# Side-chain variants of a minibinder against a lactose/cellobiose-specific PTS IIB subunit

The starting design was a helical minibinder of 91 residues, modelled against the lactose/cellobiose-specific IIB subunit of a bacterial phosphotransferase system (PTS).

Target sequence: MEVKIMKILLVCSGGMSSAIVAKALQDAGTKEGLDIQVDECGTQAFAEKVKEDYQISLVAPQIRHRYDVLKASADEAGVPCLLIKPQGYTPLGGPKLLQQIKEELEI

Starting binder sequence: SLHFFNLIVFFLLDLQQDMLQDYNLKDPKEVEKAFDELDQLVDEIIEGDDSKEAKELKRIYLFQKKEIKKIIAAGITDAADAINEFMRRHV

Modelled complex:
């Protein structure tokens, strides 16, 4: 079976919470044969980083006050951008976050 | 379990650091505003979840908030420094 690769950019300010969420998402993807690769960046780097090869960008809910500016940058790069629902931003929230992503990408 | 407890502890500390770093922690009104937003976010994370994991997450958050507010009130007003001081005292 060919494994689909999905490259995702997660914008946040931290390290550990986003790494925990990224792992939970990757695990959820593996159960569906989807190899999810997550890169992380800070808000100041996002406008340039999102121009790289990403299928979607995700905004952490603790920086949701920056979402409109970050989404504008993603739109300019032609990359979908969603604000992670709080219930998907937990150690156990991978399936909910994956569902949110699939709805955004209509897959 | 102990692995889940540790995961929640560090998850919540990083969440708080991320929120706090956008506020001027030398201003008590900004500190209250930051923790009001954190309170709301944590309540949204566990909304509708009656599990003991959700209850434990809330309990850990409330302890961390209380201790971090004390650290900030004592004059440690950089977000990363406040989180590091919490870890030194409690972790």
């Amino acid at each position: 079976m060919e494994v689909k690769i999905m490259k995702i950019l997660l914008v946040c300010s931290g390290g550990m919470s986003s790494a925990i969420v990224a792992k939970a998402l990757q695990d959820a993807g593996t159960k569906e044969g989807l190899d999810i690769q997550v890169d992380e960046c800070g808000t100041q780097a996002f406008a340039e980083k999102v121009k790289e090869d990403y299928q979607i960008s995700l905004v952490a809910p603790q920086i949701r006050h920056r979402y409109d500016v970050l989404k504008a940058s993603a739109d300019e790069a032609g990359v979908p951008c969603l604000l992670i629902k709080p219930q998907g931003y937990t150690p156990l929230g991978g399936p909910k976050l994956l569902q949110q992503i699939k709805e955004e990408l209509e897959i | 379990s102990l692995h889940f407890f540790n995961l929640i502890v560090f998850f919540l500390l990083d969440l708080q650091q991320d929120m706090l770093q956008d506020y001027n922690l030398k201003d008590p009104k900004e500190v209250e505003k930051a923790f009001d937003e954190l309170d709301q976010l944590v309540d949204e994370i566990i909304e509708g979840d009656d599990s003991k994991e959700a209850k434990e997450l809330k309990r850990i958050y409330l302890f961390q908030k209380k201790e971090i507010k004390k650290i900030i009130a004592a004059g440690i007003t950089d977000a990363a420094d406040a989180i590091n001081e919490f870890m030194r005292r409690h972790v």

On binder helix 1, F4, I8, F10 and F11 covered a largely nonpolar target surface that included M16, I20 and the loop from Y89 to L92. Further along, binder D14, L15, D18, M19, Q21 and D22 faced a more polar region around target S13, S17, Q62, H65 and R66. Helix 2 set L41, E44 and I45 around target P86.

All structures, and all gains, losses and ties in binding, were computed rather than measured. Each step applied one or more swaps to the working design, the best binder up to that point.

## 1. L41H

Binder L41, on helix 2, rested against target P61, Q62 and P86. L41H was expected to weaken the complex and was not kept. The histidine found no steady partner, and binder D18 exchanged its hydrogen bond with target Q62 for one with S13. A polar, flat ring probably fitted this proline-flanked site less well than leucine.

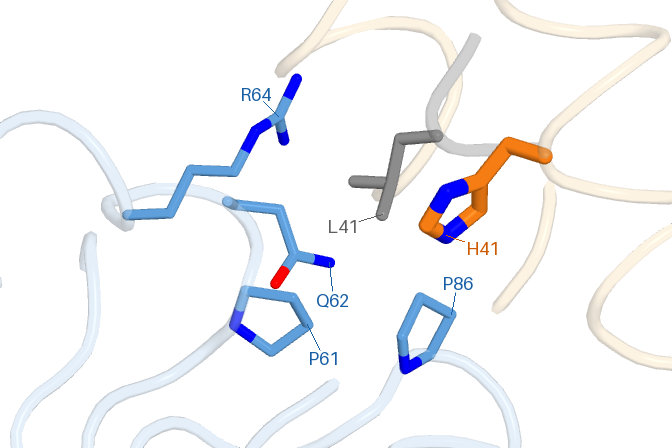
L41H with the old side chain in gray, the new one in orange, and target P61, Q62, R64 and P86 in blue. The close-ups each come from a single predicted structure, whose polar contacts are dashed; only those that persist from model to model count as bonds in the text.

## 2. F11Y/E44M

Binder F11 lay against target S17, I20, Y89, T90 and P91. Binder E44 formed a salt bridge with target R64, touched P86 and made a backbone hydrogen bond to Q87. Together, the swaps weakened the predicted interaction and were dropped.

Tyrosine gained a hydrogen bond to the backbone of target Y89 but lost I20, while methionine gave up only the salt bridge. The added hydroxyl may have shifted the ring, although neither swap was isolated.

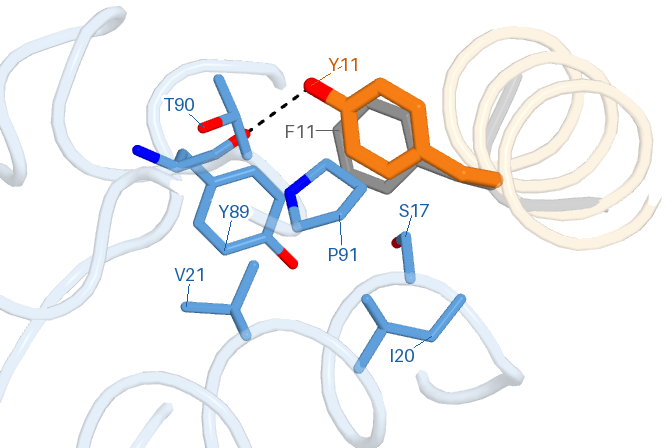
F11Y with target S17, I20, V21, Y89, T90 and P91.

## 3. L15S

Binder L15, on helix 1, contacted target Q62 and Y89. L15S was a predicted downgrade to binding, so leucine stayed. Serine hydrogen-bonded to target Q62 but did not reach Y89, and binder D18 lost its own bond to Q62. The swap apparently traded one hydrogen bond for another while giving up nonpolar bulk.

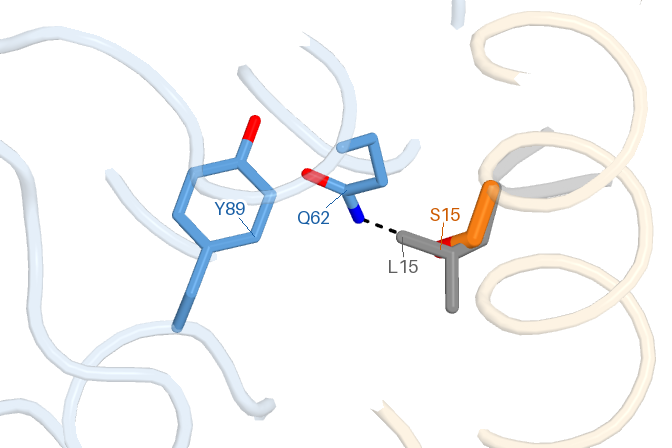
L15S beside target Q62 and Y89.

## 4. F4V

Binder F4, near the start of helix 1, leaned on target L92. F4V was expected to leave the strength of the complex about unchanged and was not adopted. Valine made no lasting contact, and binder I8 lost touch with target P91, suggesting that these peripheral contacts contributed little.

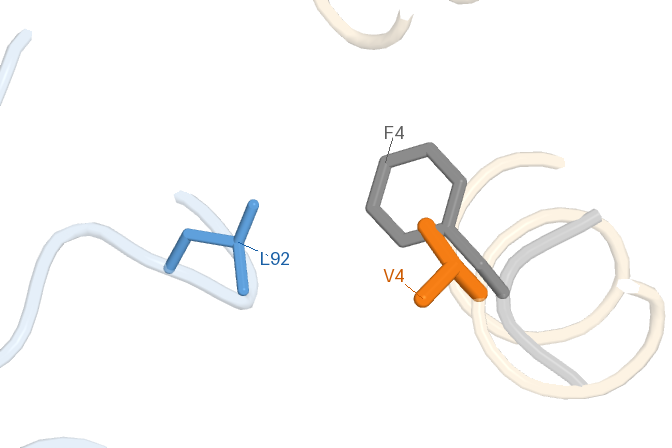
F4V beside target L92.

## 5. D18Q

Binder D18, on helix 1, touched target S13 and hydrogen-bonded to Q62. D18Q left the predicted strength of the interaction essentially alone, and aspartate stayed. Glutamine kept those contacts and added hydrogen bonds to target S17 and the backbone of S13 and G14. The cost of ordering and desolvating a longer polar side chain may have offset them.

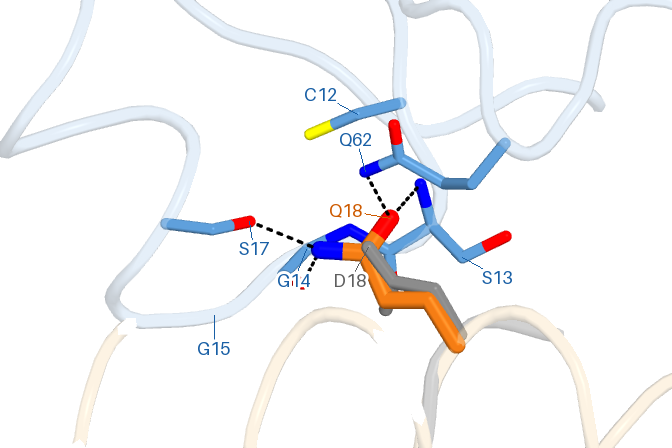
D18Q among target S13, G14, S17 and Q62.

## 6. F11V/E44Y

These swaps replaced the binder ring lying between target I20 and P91 and the glutamate paired with target R64. The pair was a large downgrade to computed binding and was discarded. The binder could not be placed reliably, so no new contacts could be read. A cavity left by valine, crowding by tyrosine, or both could have been responsible.

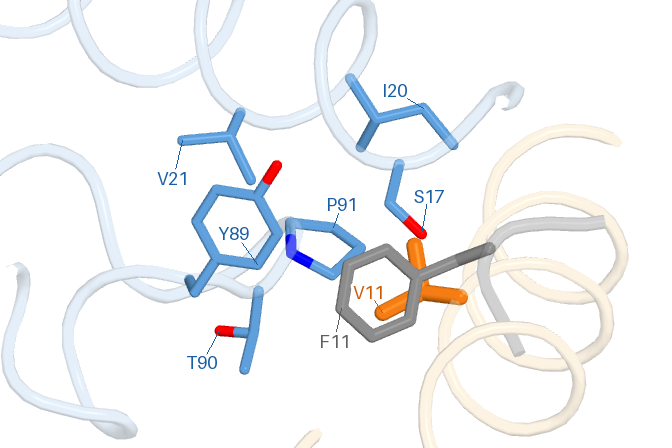
F11V with target S17, I20, V21, Y89, T90 and P91.

## 7. D18W

Tryptophan replaced binder D18, which sat against target S13 and Q62. D18W was expected to weaken the complex and was set aside. The new residue touched target S13 and G14 and hydrogen-bonded to the G14 backbone, but lost Q62. Elsewhere, binder E53 met target L92. The bulky ring probably suited this polar site less well than a side chain able to engage Q62.

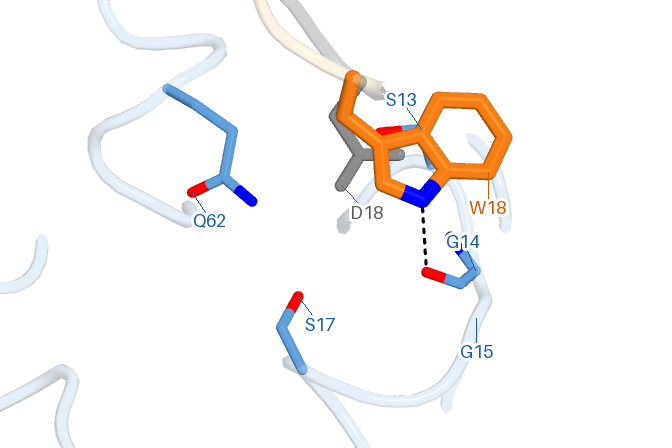
D18W among target S13, G14, G15, S17 and Q62.

## 8. E44W

Binder E44, on helix 2, engaged target R64, P86 and Q87. On its own, E44W greatly weakened the predicted interaction and was not retained. No dependable bound arrangement emerged, so contacts could not explain the result. One possibility was that the indole was too large for the space beside target R64 and P86.

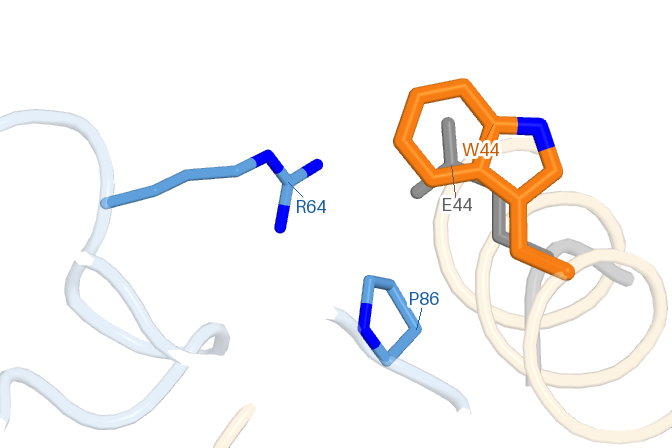
E44W beside target R64 and P86.

## 9. I8A/M19V

On helix 1, binder I8 touched target P91 and binder M19 touched target Q62. I8A/M19V was a predicted upgrade to binding and became the working design.

Alanine had no steady contact, and valine only grazed target Q62. Binder E53, on helix 3, gained target L92, while binder L15 lost target Y89 and binder D22 lost its links to target H65 and R66. These changes did not readily explain the gain. Smaller side chains may have let the helices settle differently, but neither swap could be credited alone.

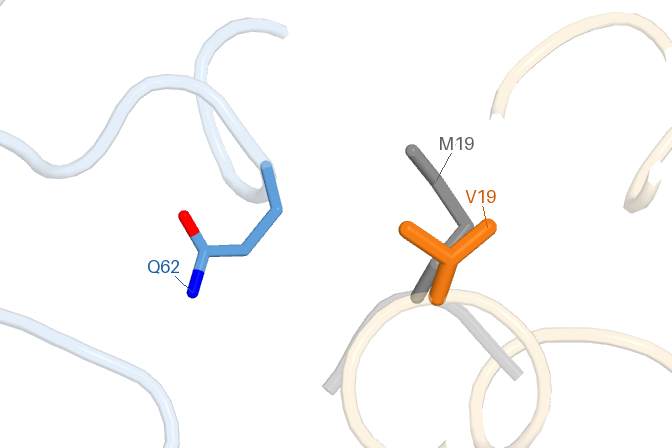
M19V beside target Q62.

## 10. I45V

In the working design, I45 on helix 2 contacted target P86 and T90. I45V was expected to weaken the complex and was not carried forward. Valine reached the same partners but, being one carbon smaller, probably filled the space between them less completely.

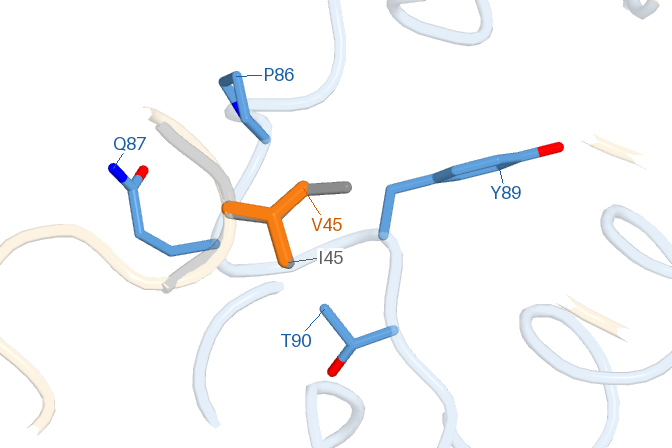
I45V with target P86, Q87, Y89 and T90.

## 11. I45M

Binder I45, still against target P86 and T90, was next changed to methionine. I45M greatly strengthened the predicted interaction and joined I8A/M19V in the working design. Methionine held both contacts and also reached target Y89. Taken with the valine result, this suggested that the site rewarded nonpolar reach, which a long, flexible, unbranched side chain could supply.

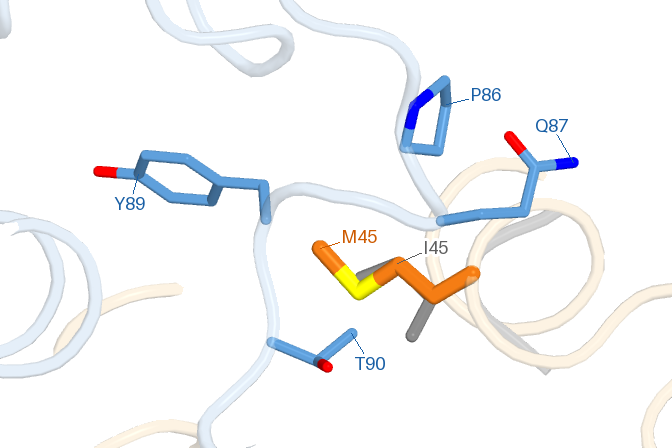
I45M with target P86, Q87, Y89 and T90.

## 12. D14G

Binder D14, on helix 1, lay against target G15, M16 and S17, hydrogen-bonding to the backbone of M16 and S17 and to the S17 side chain. D14G was an upgrade to modelled binding and was carried forward.

Glycine only brushed target M16 and S17. Binder F11 now reached target V21, and binder D18 touched target S13 instead of hydrogen-bonding to it. Removing the side chain may have let the helix sit closer, or avoided burying a charge whose hydrogen bonds did not repay the loss of water.

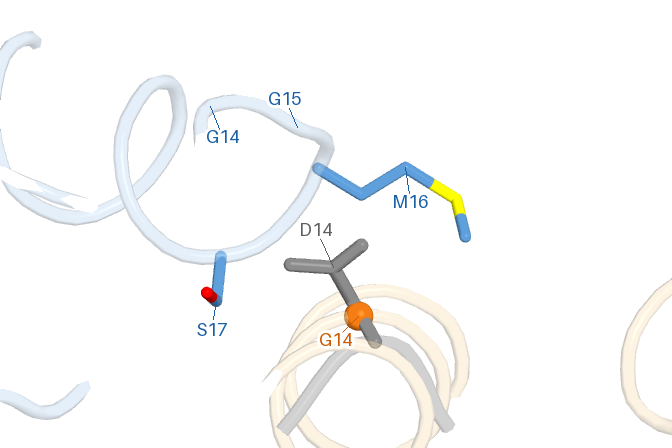
Binder D14G beside target G14, G15, M16 and S17.

## 13. D18P

Binder D18 now touched target S13 and hydrogen-bonded to S17 and Q62. D18P weakened the computed interaction and was dropped. Proline lay against target S13 and G14, with no hydrogen bonds and no Q62 contact. Binder F10 also lost target M16, and binder F11 lost target V21. Besides lacking a polar side chain, proline may have distorted helix 1.

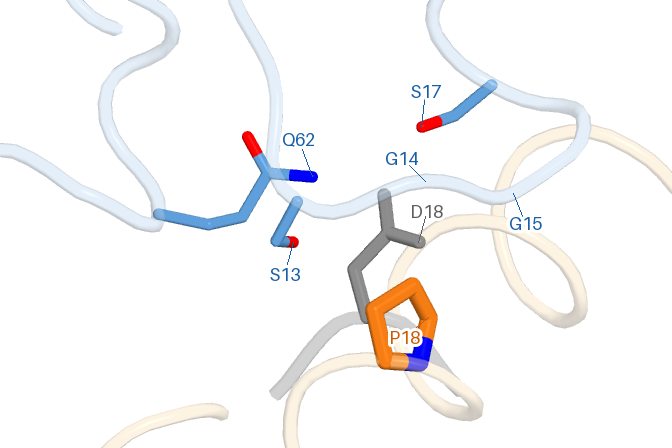
D18P among target S13, G14, G15, S17 and Q62.

## 14. F11L

Binder F11 spanned target S17, I20, V21, Y89, T90 and P91. F11L was predicted to be roughly neutral for binding, and phenylalanine stayed. Leucine kept target I20, T90 and P91. Among other shifts, binder F4 gained target P91, and binder L15 replaced M45 against target Y89. Leucine apparently covered the core of the patch while its neighbours compensated.

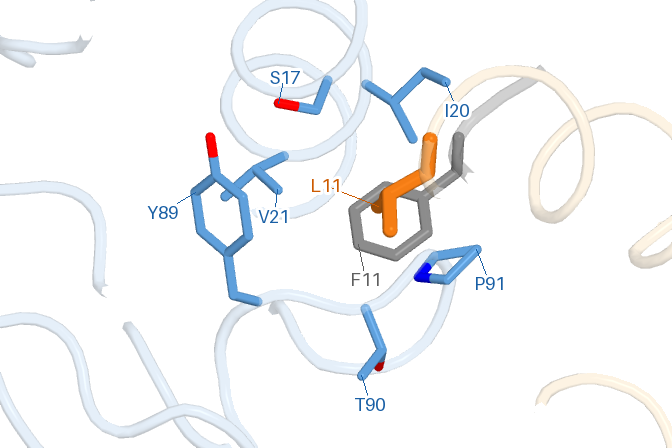
F11L with target S17, I20, V21, Y89, T90 and P91.

## 15. E44Q

Binder E44 still paired with target R64 and contacted P86 and Q87. E44Q was expected to leave the complex about as stable as before and was not adopted. Glutamine lost the salt bridge but preserved the contact with target P86 and the backbone hydrogen bond to Q87. Size and shape therefore seemed to matter more here than charge.

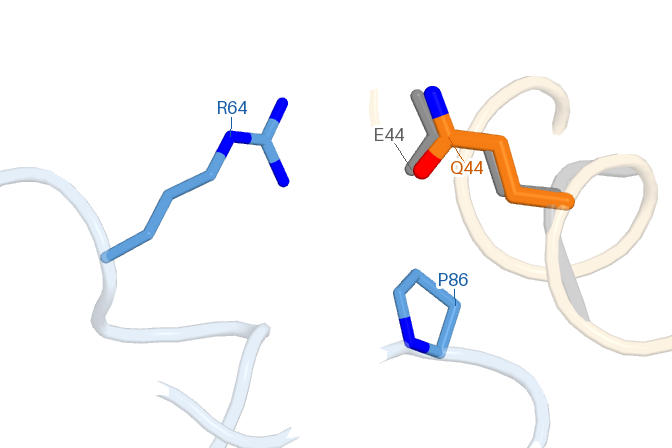
E44Q beside target R64 and P86.

## 16. F11L/D18S

Binder F11 covered the patch around target I20 and P91, while binder D18 bonded to target S17 and Q62. The paired swaps made little difference to the predicted strength of the interaction, and the working design stood.

Leucine touched target S17, I20, T90 and P91, with its nonpolar neighbours shifting as in step 14. Serine hydrogen-bonded to target S13 and stayed against Q62. Since F11L alone was also neutral, a small polar residue appeared adequate at binder position 18.

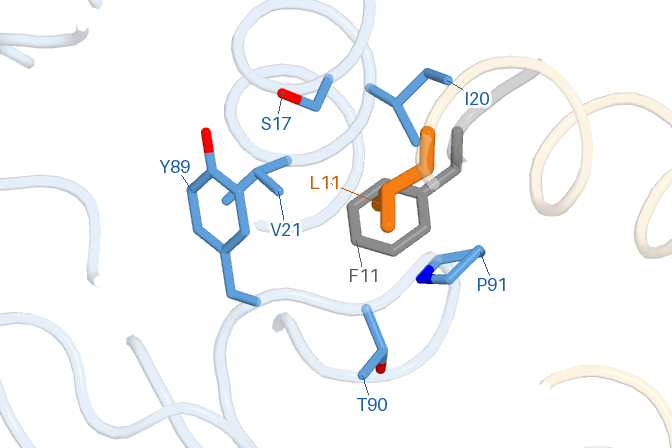
F11L, from F11L/D18S, with target S17, I20, V21, Y89, T90 and P91.

## 17. I76V

Binder I76 sat in a loop and had no steady contact with the target. I76V was a neutral swap for predicted binding and was not kept. Valine made no such contact either, as would be expected for a position outside the interface.

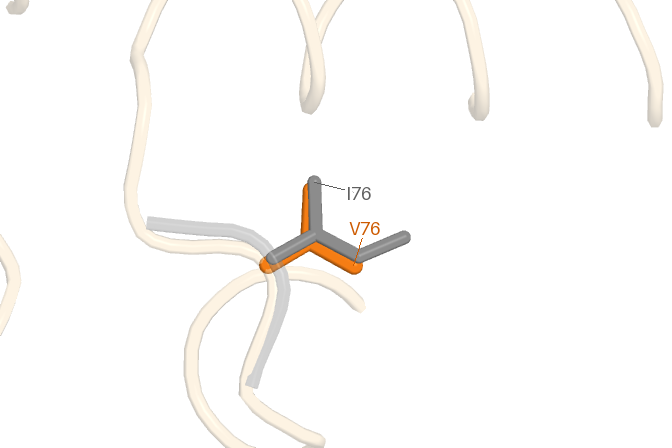
I76V, with no target residue near enough to be drawn.

## Final design and target preferences

The best design overall was the one reached in step 12, carrying I8A/D14G/M19V/I45M. It was predicted to bind far better than the starting design, and its interface was modelled with confidence.

Final binder sequence: SLHFFNLAVFFLLGLQQDVLQDYNLKDPKEVEKAFDELDQLVDEMIEGDDSKEAKELKRIYLFQKKEIKKIIAAGITDAADAINEFMRRHV

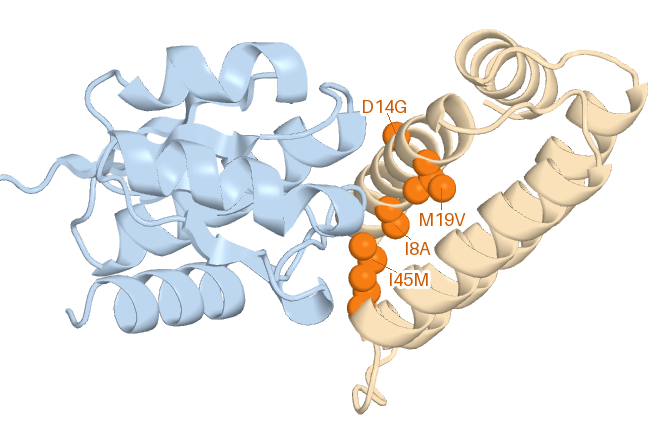
The whole final complex, with the target in pale blue, the binder in pale orange and side chains that differ from the start as orange spheres.

On binder helix 2, the predictions favored leucine at position 41, against target P61, Q62 and P86, and methionine at 45, reaching across target P86, Y89 and T90. That methionine gave the largest predicted gain. Binder position 44 accepted glutamate or glutamine, so the salt bridge to target R64 appeared dispensable.

On helix 1, they favored a sizeable hydrophobic residue at position 11, either phenylalanine or leucine, over target I20, T90 and P91. Binder L7 and F10 flanked it in the final design but were never varied. Leucine was preferred to serine at 15. Position 18 suited polar residues that stayed in touch with target Q62: aspartate, glutamine or, alongside F11L, serine. Glycine outdid aspartate at 14, and smaller residues at 8 and 19 helped as a pair.

The predictions argued against histidine at binder position 41, valine at 45, tryptophan or proline at 18, and especially tryptophan at 44. They also disfavored F11Y/E44M and, more strongly, F11V/E44Y. Overall, they favored well-fitted nonpolar contact along target P86 to P91, whereas added hydrogen bonds were no assurance of tighter modelled binding.